The starting design is a 125-residue nanobody (VHH) that sits against a mostly helical face of its target, an anti-sigma-factor antagonist (STAS) domain protein from Piscirickettsiaceae. Every structure and outcome described here is computed, and none has been tested by experiment.

Target sequence: MSLTSRVTEDAVNIYVEGNFDIGCYDEFNKALNDNLNTSSKFVIDLSKTTYMDSSALGMMLLLREKLGGQSSKVEFINVNDSVMKILCDAKFDQLFTINP

Starting design: DVQLVESGGGLVQAGGSLRLSCAASGFTGIPIMMYWGRQAPGKGREWVSGIESGSGSIAYASSVKGRFTISRDNAKNTLYLQMNNLKPEDTALYYCAKLVIIVDSSGGLSATEYWGQGTQVTVSS

The predicted pose of the binder on its target:
Amino acid sequence: MSLTSRVTEDAVNIYVEGNFDIGCYDEFNKALNDNLNTSSKFVIDLSKTTYMDSSALGMMLLLREKLGGQSSKVEFINVNDSVMKILCDAKFDQLFTINP
Amino acid sequence: DVQLVESGGGLVQAGGSLRLSCAASGFTGIPIMMYWGRQAPGKGREWVSGIESGSGSIAYASSVKGRFTISRDNAKNTLYLQMNNLKPEDTALYYCAKLVIIVDSSGGLSATEYWGQGTQVTVSS
Repeated sequence: MSLTSRVTEDAVNIYVEGNFDIGCYDEFNKALNDNLNTSSKFVIDLSKTTYMDSSALGMMLLLREKLGGQSSKVEFINVNDSVMKILCDAKFDQLFTINP
Repeated sequence: DVQLVESGGGLVQAGGSLRLSCAASGFTGIPIMMYWGRQAPGKGREWVSGIESGSGSIAYASSVKGRFTISRDNAKNTLYLQMNNLKPEDTALYYCAKLVIIVDSSGGLSATEYWGQGTQVTVSS
């Protein structure tokens, strides 16, 4: 299983293990749609993520758009060096809070 | 204008097969994926299967894996869904969708999803 979610008092937490790719879309969409009406932030935990492709970037941009764009509360945590490079090359550091 | 037009739906007996088509046109931006979703009466939308635009990587929802096959013809900008061993539970309005990334003049990124109107599939017992 590559994507799971857990709602806590402070956040909707999304955990991605292994490949962050199109195989995650079903679980991602469910997590997003189940939680669109909360004021909680979304925290994307990439500690176990080994690979990330354009589908993942598209999913994260879609999340941001649905949560209000510039006013959205989306952050990435536990980002390793290789994934950090992918995110920075896509200028995600300008759109999201990224905590290594 | 962006268009997604589904066809191929109909009435079929349980155990039967149908092939859906989705013709896509008028898109701008960076294509990310196309996919099929469905909505049964009185239920929310369910994601069925998708193809990543660049790599061609494919994924299926567990409810259809092994029975449905997604494919595409890039020359015709058409997405297909071959549905075999159909069950009454597969009865739904089937729609296709496309996810793109738009890059604005300052290099800013955003994502947009486009949806078709759908084609009805009804599976009788």

Residues are numbered sequentially along each chain, not by an antibody scheme. In the binder's CDR1, Ile32 rests on target Ser54 and Ser55, Met33 on target Ile22, Tyr25 and Ser55, and Tyr35 on target Tyr25. Framework Trp47 covers target Tyr25 and Asp26. In CDR2, Glu52 and Ala59 meet target Ile22, and Glu52 also hydrogen-bonds to target Ser55. CDR3 lies along target Gly58, Leu61, Leu62 and Glu65, with its Glu113 hydrogen-bonded to target Tyr25.

Each mutant carries edits to the binder and is compared with the template, the best design so far, from which it is made.

## Mutant 1

Ile32→Val/Glu113→Trp gives what is predicted to be a far worse binder. In the template, Ile32 contacts target Ser54 and Ser55, while Glu113 hydrogen-bonds to target Tyr25 and leans on target Leu62. The mutant cannot be placed reliably on the target, so its contacts are unknown. Replacing a hydrogen-bond acceptor with a bulky indole is the more drastic edit and plausibly the more costly.

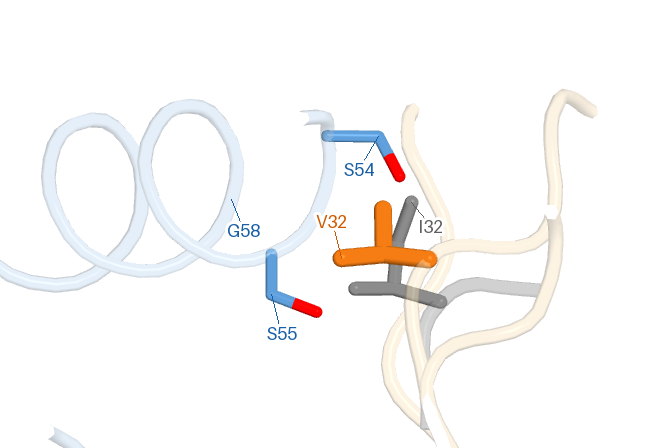
Ile32→Val near target Ser54, Ser55 and Gly58, with the old side chain gray, the new one orange and target residues blue. The close-ups each come from a single predicted structure, whose polar contacts are dashed; some don't hold up in repeat predictions, and the text doesn't count them.

## Mutant 2

The Glu52→Asn/Ser57→Thr variant gains predicted affinity. Binder Glu52 holds a negative charge close to target Asp53. Neutral Asn52 removes that repulsion, keeps a hydrogen bond to target Ser55 and adds one to target Ser54. Thr57 settles against target Ile22, which serine only grazes.

These changes appear to outweigh the lost packing of binder Met33 on target Ser55 and binder Ile101 on target Gly58. Both edits enter the template.

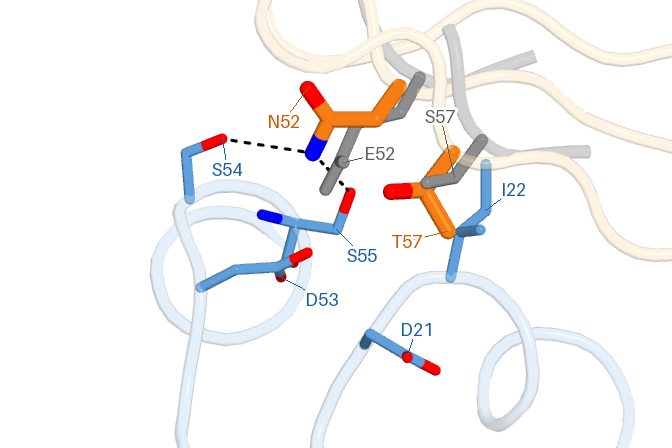
Glu52→Asn/Ser57→Thr with target Asp21, Ile22, Asp53, Ser54 and Ser55.

## Mutant 3

After Ile101→Tyr/Ser110→Tyr, the modelled interface is less stable. Tyr101 keeps the contact with target Leu61 and adds target Gly58, and Tyr110 lies against target Glu65, which serine hardly reaches. Binder Ile32 shifts from target Ser54 to Gly58. The added contacts do not explain the decline, and the template stays as it is.

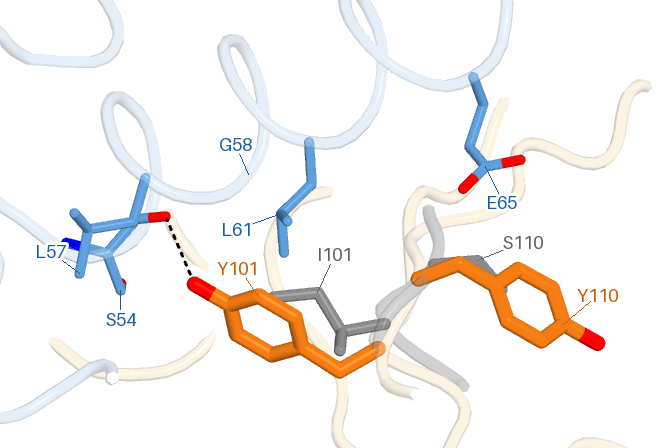
Ile101→Tyr/Ser110→Tyr with target Gly58, Leu61 and Glu65.

## Mutant 4

Ile32→Val/Met33→Phe is predicted to strengthen binding. Met33 contacts target Ile22 and Tyr25, whereas Phe33 keeps both and also reaches target Ser55 and Met59. A flat, rigid ring plausibly fills this largely hydrophobic patch better than a flexible chain does. The shorter Val32 gives up packing on target Ser54 and only skims the surface. Both edits are carried forward.

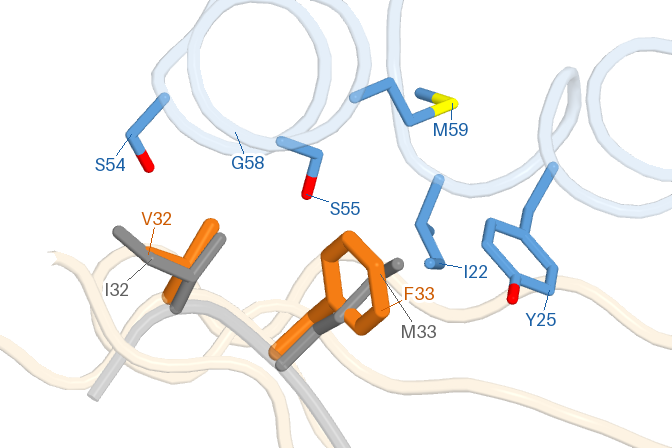
Ile32→Val/Met33→Phe with target Ile22, Tyr25, Ser54, Ser55, Gly58 and Met59.

## Mutant 5

Asn52→Gln/Ile58→Thr is expected to make a worse binder. Gln52 still hydrogen-bonds to target Ser54 but loses target Ser55, which suggests that its extra methylene carries the amide too far to serve both. Binder position 58 only brushes target Ile22 with either side chain. A hydrogen bond that the template makes between binder Tyr35 and target Tyr25 also disappears. Neither edit is kept.

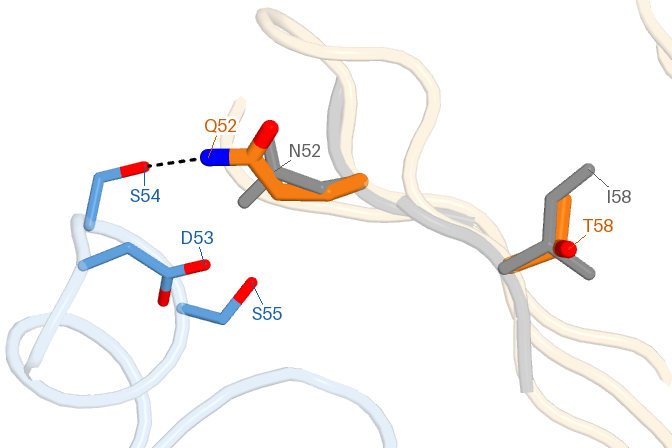
Asn52→Gln/Ile58→Thr with target Asp53, Ser54 and Ser55.

## Mutant 6

The Phe33→Met/Thr57→Arg variant loses predicted affinity. Arg57 turns a glancing contact with target Asp21 into packing and a salt bridge, but Met33 lacks the ring's contact with target Met59. Salt bridges at an interface's edge often yield little because water competes for both charges, so this one may not repay the lost hydrophobic packing. The template is unchanged.

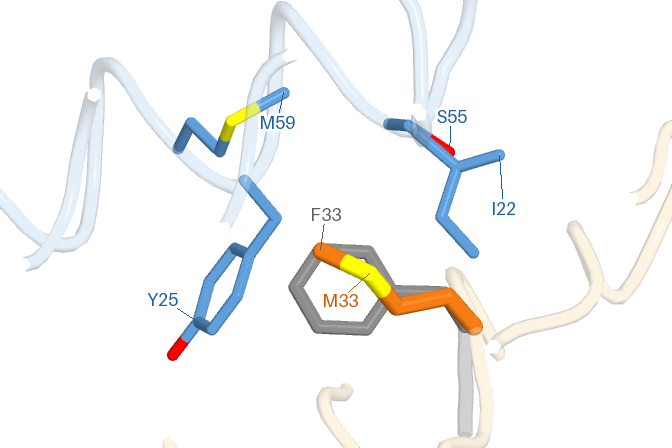
Phe33→Met with target Ile22, Tyr25, Ser55 and Met59.

## Mutant 7

With Ile58→Tyr/Ala111→Leu, the computed interface is far less stable. Tyr58, like isoleucine, scarcely meets target Ile22. Ala111 already sits against target Leu61 and Leu62, and Leu111 adds target Gly58. Meanwhile binder Leu99 loses its packing on target Gly58 and Leu62, and binder Tyr35 loses its hydrogen bond to target Tyr25. The larger residue at 111 seems to crowd out its neighbours, and the pair is dropped.

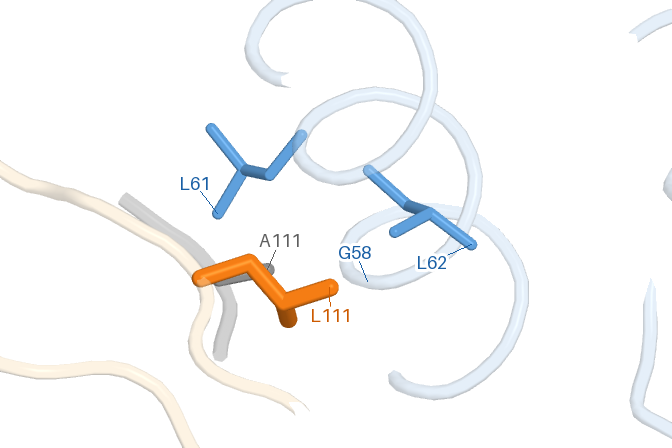
Ala111→Leu with target Gly58, Leu61 and Leu62.

## Mutant 8

Leu109→Tyr/Ala111→Trp greatly weakens predicted binding. In the template, both positions rest on target Leu61, and Ala111 also meets target Leu62. No dependable arrangement emerges for the mutant complex. An indole may simply not fit where a methyl group already touches the helix, though Tyr109 could contribute too. The template stands.

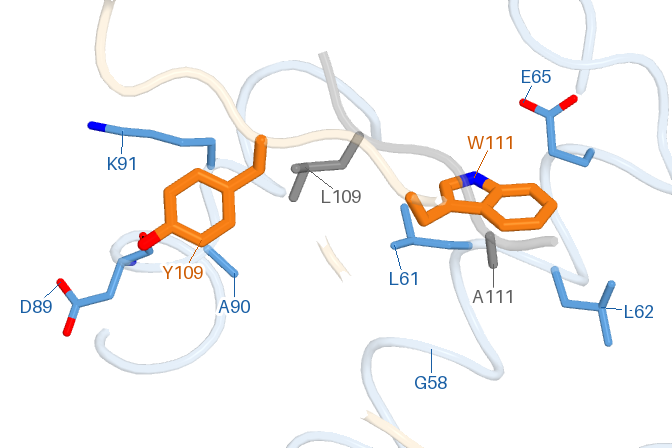
Leu109→Tyr/Ala111→Trp with target Gly58, Leu61, Leu62, Glu65 and Ala90.

## Mutant 9

Phe33→Gln/Ile101→Trp is modelled as a much poorer binder. Gln33 retains target Ile22 and Tyr25 and hydrogen-bonds to target Ser55, but loses target Met59. Trp101 stays on target Leu61 and adds target Leu57, and binder Thr57 gains packing on target Ile22. Burying a polar amide among hydrophobic groups is one likely cost, and extra bulk at 101 may be another. Both edits are discarded.

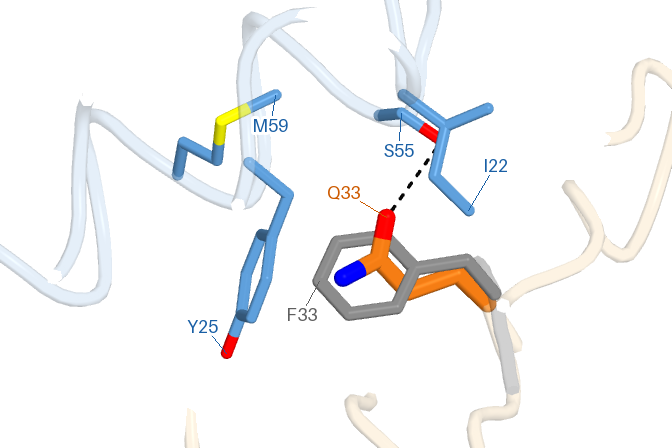
Phe33→Gln with target Ile22, Tyr25, Ser55 and Met59.

## Mutant 10

The Thr57→Ser/Val103→Ile variant keeps about the same predicted affinity. Thr57 only grazes target Asp21 and Ile22, Ser57 grazes just the latter, and binder position 103 makes no lasting contact either way. The template is retained. Since undoing the edit at 57 seems to cost little, Asn52 is the likelier source of the gain in mutant 2.

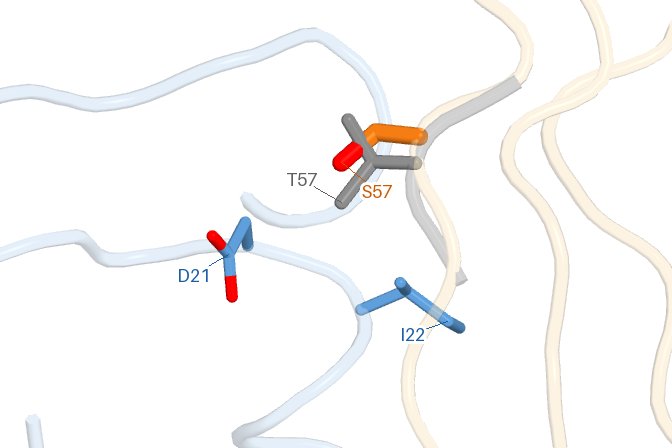
Thr57→Ser with target Asp21 and Ile22.

## Mutant 11

The interface after Leu109→Tyr/Ala111→Leu is predicted to be far less stable. Tyr109 leaves target Leu61 and only brushes target Ala90 and Leu95. Leu111 again adds target Gly58, while binder Leu99 loses target Leu62 and binder Tyr35 loses its hydrogen bond to target Tyr25. Similar losses now accompany Leu111 with different partner edits, which supports crowding as an explanation. Neither edit goes forward.

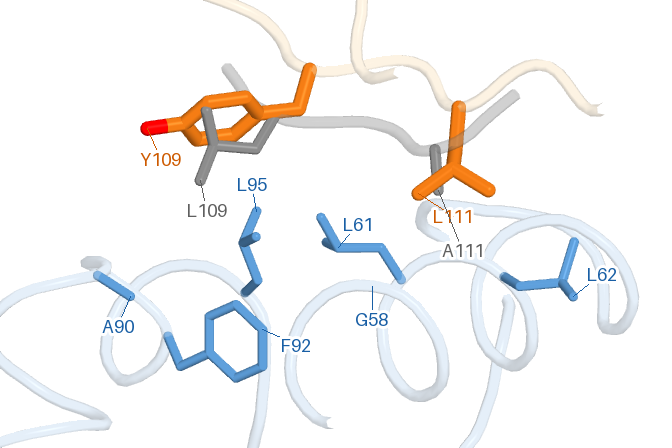
Leu109→Tyr/Ala111→Leu with target Gly58, Leu61, Leu62, Ala90 and Leu95.

## Mutant 12

Val32→Leu/Ile58→Leu sharply weakens computed binding. Before and after, binder position 32 skims target Ser54, Ser55 and Gly58, and binder position 58 skims target Ile22, so the contacts offer no explanation. Both edits remove a β-branched side chain, which could alter the backbone's preferred shape, but that is conjecture. The template is kept.

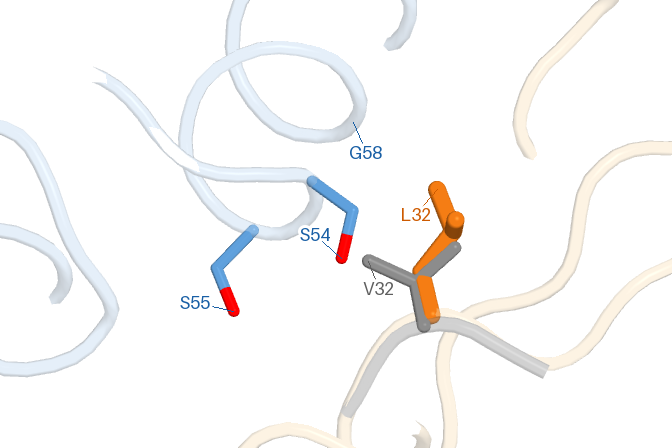
Val32→Leu with target Ser54, Ser55 and Gly58.

## Mutant 13

Gly108→Leu/Leu109→Pro is predicted to make a better binder. Gly108 has no consistent contact, whereas Leu108 lies against target Gln94 and Leu95. Pro109 preserves the contact with target Leu61 and also reaches target Leu95. CDR3 thus extends onto another helical patch without giving up its existing hold. Removing a glycine and adding a proline may also stiffen the loop, lowering the cost of ordering it. Both edits join the template.

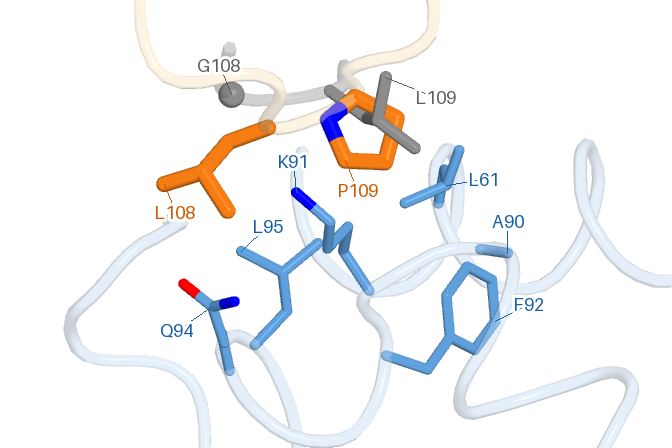
Gly108→Leu/Leu109→Pro with target Leu61, Gln94 and Leu95.

## Mutant 14

The Val32→Ile/Thr57→Ser variant holds roughly the same modelled affinity. Ile32 restores packing on target Ser54, which valine only skims, and Ser57 remains marginal beside target Ile22. The template does not change. With both reversions tolerated, the gain in mutant 4 probably comes from Phe33.

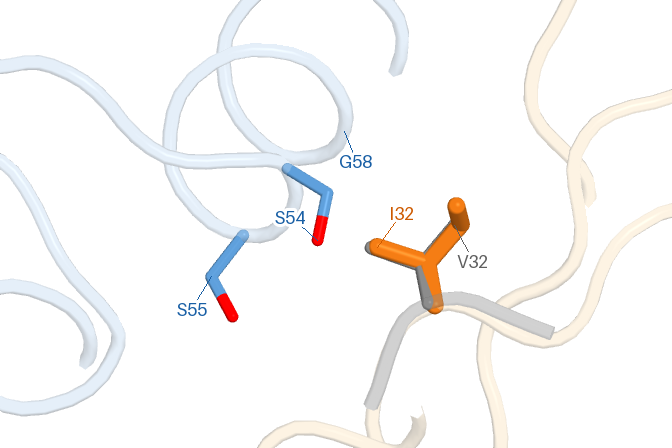
Val32→Ile with target Ser54, Ser55 and Gly58.

## Mutant 15

After Ala59→Leu/Leu99→Ser, the modelled interface is much less stable. Leu59 keeps alanine's contact with target Ile22 and adds target Gly23. Leu99 covers target Gly58 and Leu62, but the small, polar Ser99 hardly reaches even the latter. Lost hydrophobic cover at 99, crowding at 59, or both could be responsible. The pair is set aside.

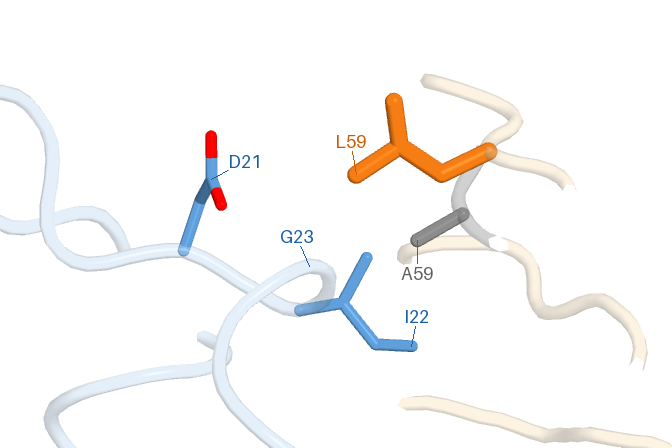
Ala59→Leu with target Asp21, Ile22 and Gly23.

## Mutant 16

Leu99→Thr/Ser110→Thr leaves predicted binding about as it is. Thr99 loses target Gly58 but still rests on target Leu62, and Thr110 firms up a faint contact with target Glu65. Set beside mutant 15, this suggests that covering target Leu62 is the more important job at 99, although Thr110 may be offsetting a loss. The template stays the same.

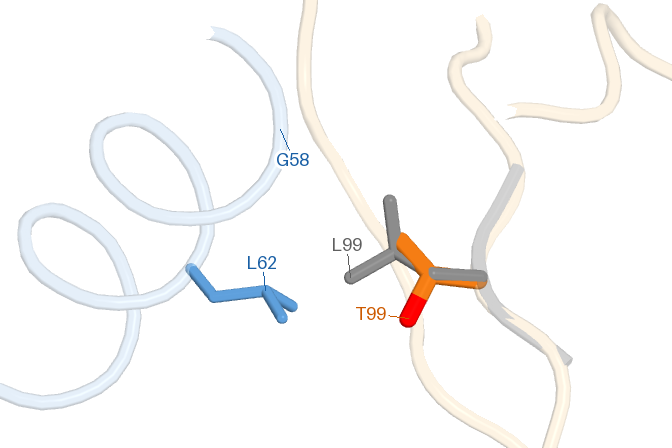
Leu99→Thr with target Gly58 and Leu62.

## Mutant 17

Gly50→Met/Ile101→Phe is expected to give a far worse binder. Gly50 scarcely touches target Ile22, while Met50 presses on target Ile22 and Tyr25. Phe101 contacts target Leu61, as isoleucine does. Elsewhere, binder Pro109 loses target Leu61, and binder Glu113 loses its hydrogen bond to target Tyr25. Each enlarged side chain may be displacing an established partner of the residue it touches. Neither is adopted.

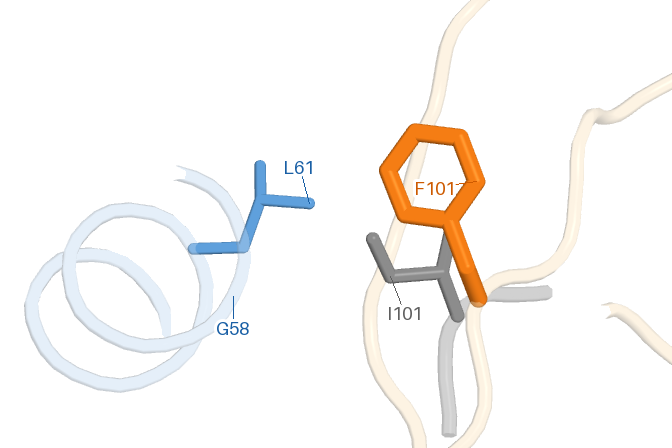
Ile101→Phe with target Gly58 and Leu61.

## The final design

The best design overall is mutant 13, which carries Ile32→Val/Met33→Phe/Glu52→Asn/Ser57→Thr/Gly108→Leu/Leu109→Pro. It is predicted to bind far better than the starting design, and its interface is modelled with confidence.

Final sequence: DVQLVESGGGLVQAGGSLRLSCAASGFTGIPVFMYWGRQAPGKGREWVSGINSGSGTIAYASSVKGRFTISRDNAKNTLYLQMNNLKPEDTALYYCAKLVIIVDSSGLPSATEYWGQGTQVTVSS

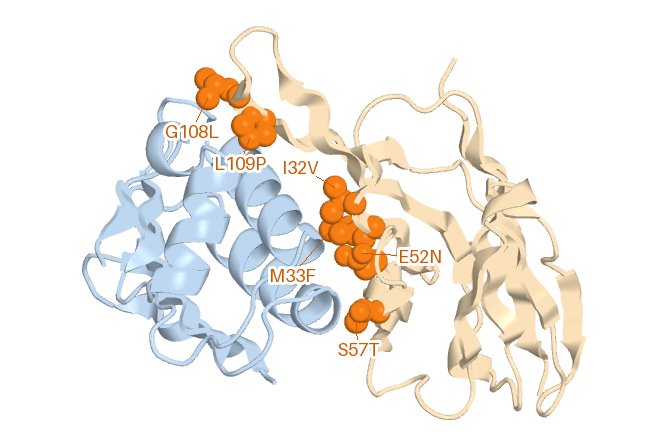
The whole final complex, with the target pale blue, the binder pale orange and the side chains that differ from the start as orange spheres.

The predictions favor a binder that covers the target's hydrophobic patches closely and places hydrogen bonds beside them. At binder position 33, they favor phenylalanine, spanning target Ile22, Tyr25, Ser55 and Met59. At 52, they favor the short, neutral amide of asparagine, which bonds to target Ser54 and Ser55 without repelling target Asp53. Binder Tyr35, Trp47 and Glu113 surround target Tyr25, and every mutant that loses a hydrogen bond to it fares worse.

Along target Leu61 and Leu62, the favored binder side chains are modest in size: leucine or perhaps threonine at 99, isoleucine at 101 and alanine at 111. Binder Leu108 and Pro109, as a pair, extend this cover to target Gln94 and Leu95. At the margins, valine or isoleucine serves at binder position 32, and serine or threonine at 57.

The predictions argue against glutamate or glutamine at binder position 52, glutamine at 33, aromatic rings at 101, 109 or 113, serine at 99, leucines at 32 and 58 together, and larger side chains at Gly50, Ala59 or especially Ala111. Each caution rests on paired edits, so individual blame is uncertain. Overall, added bulk is favored where it reaches uncovered target surface while leaving the core contacts in place.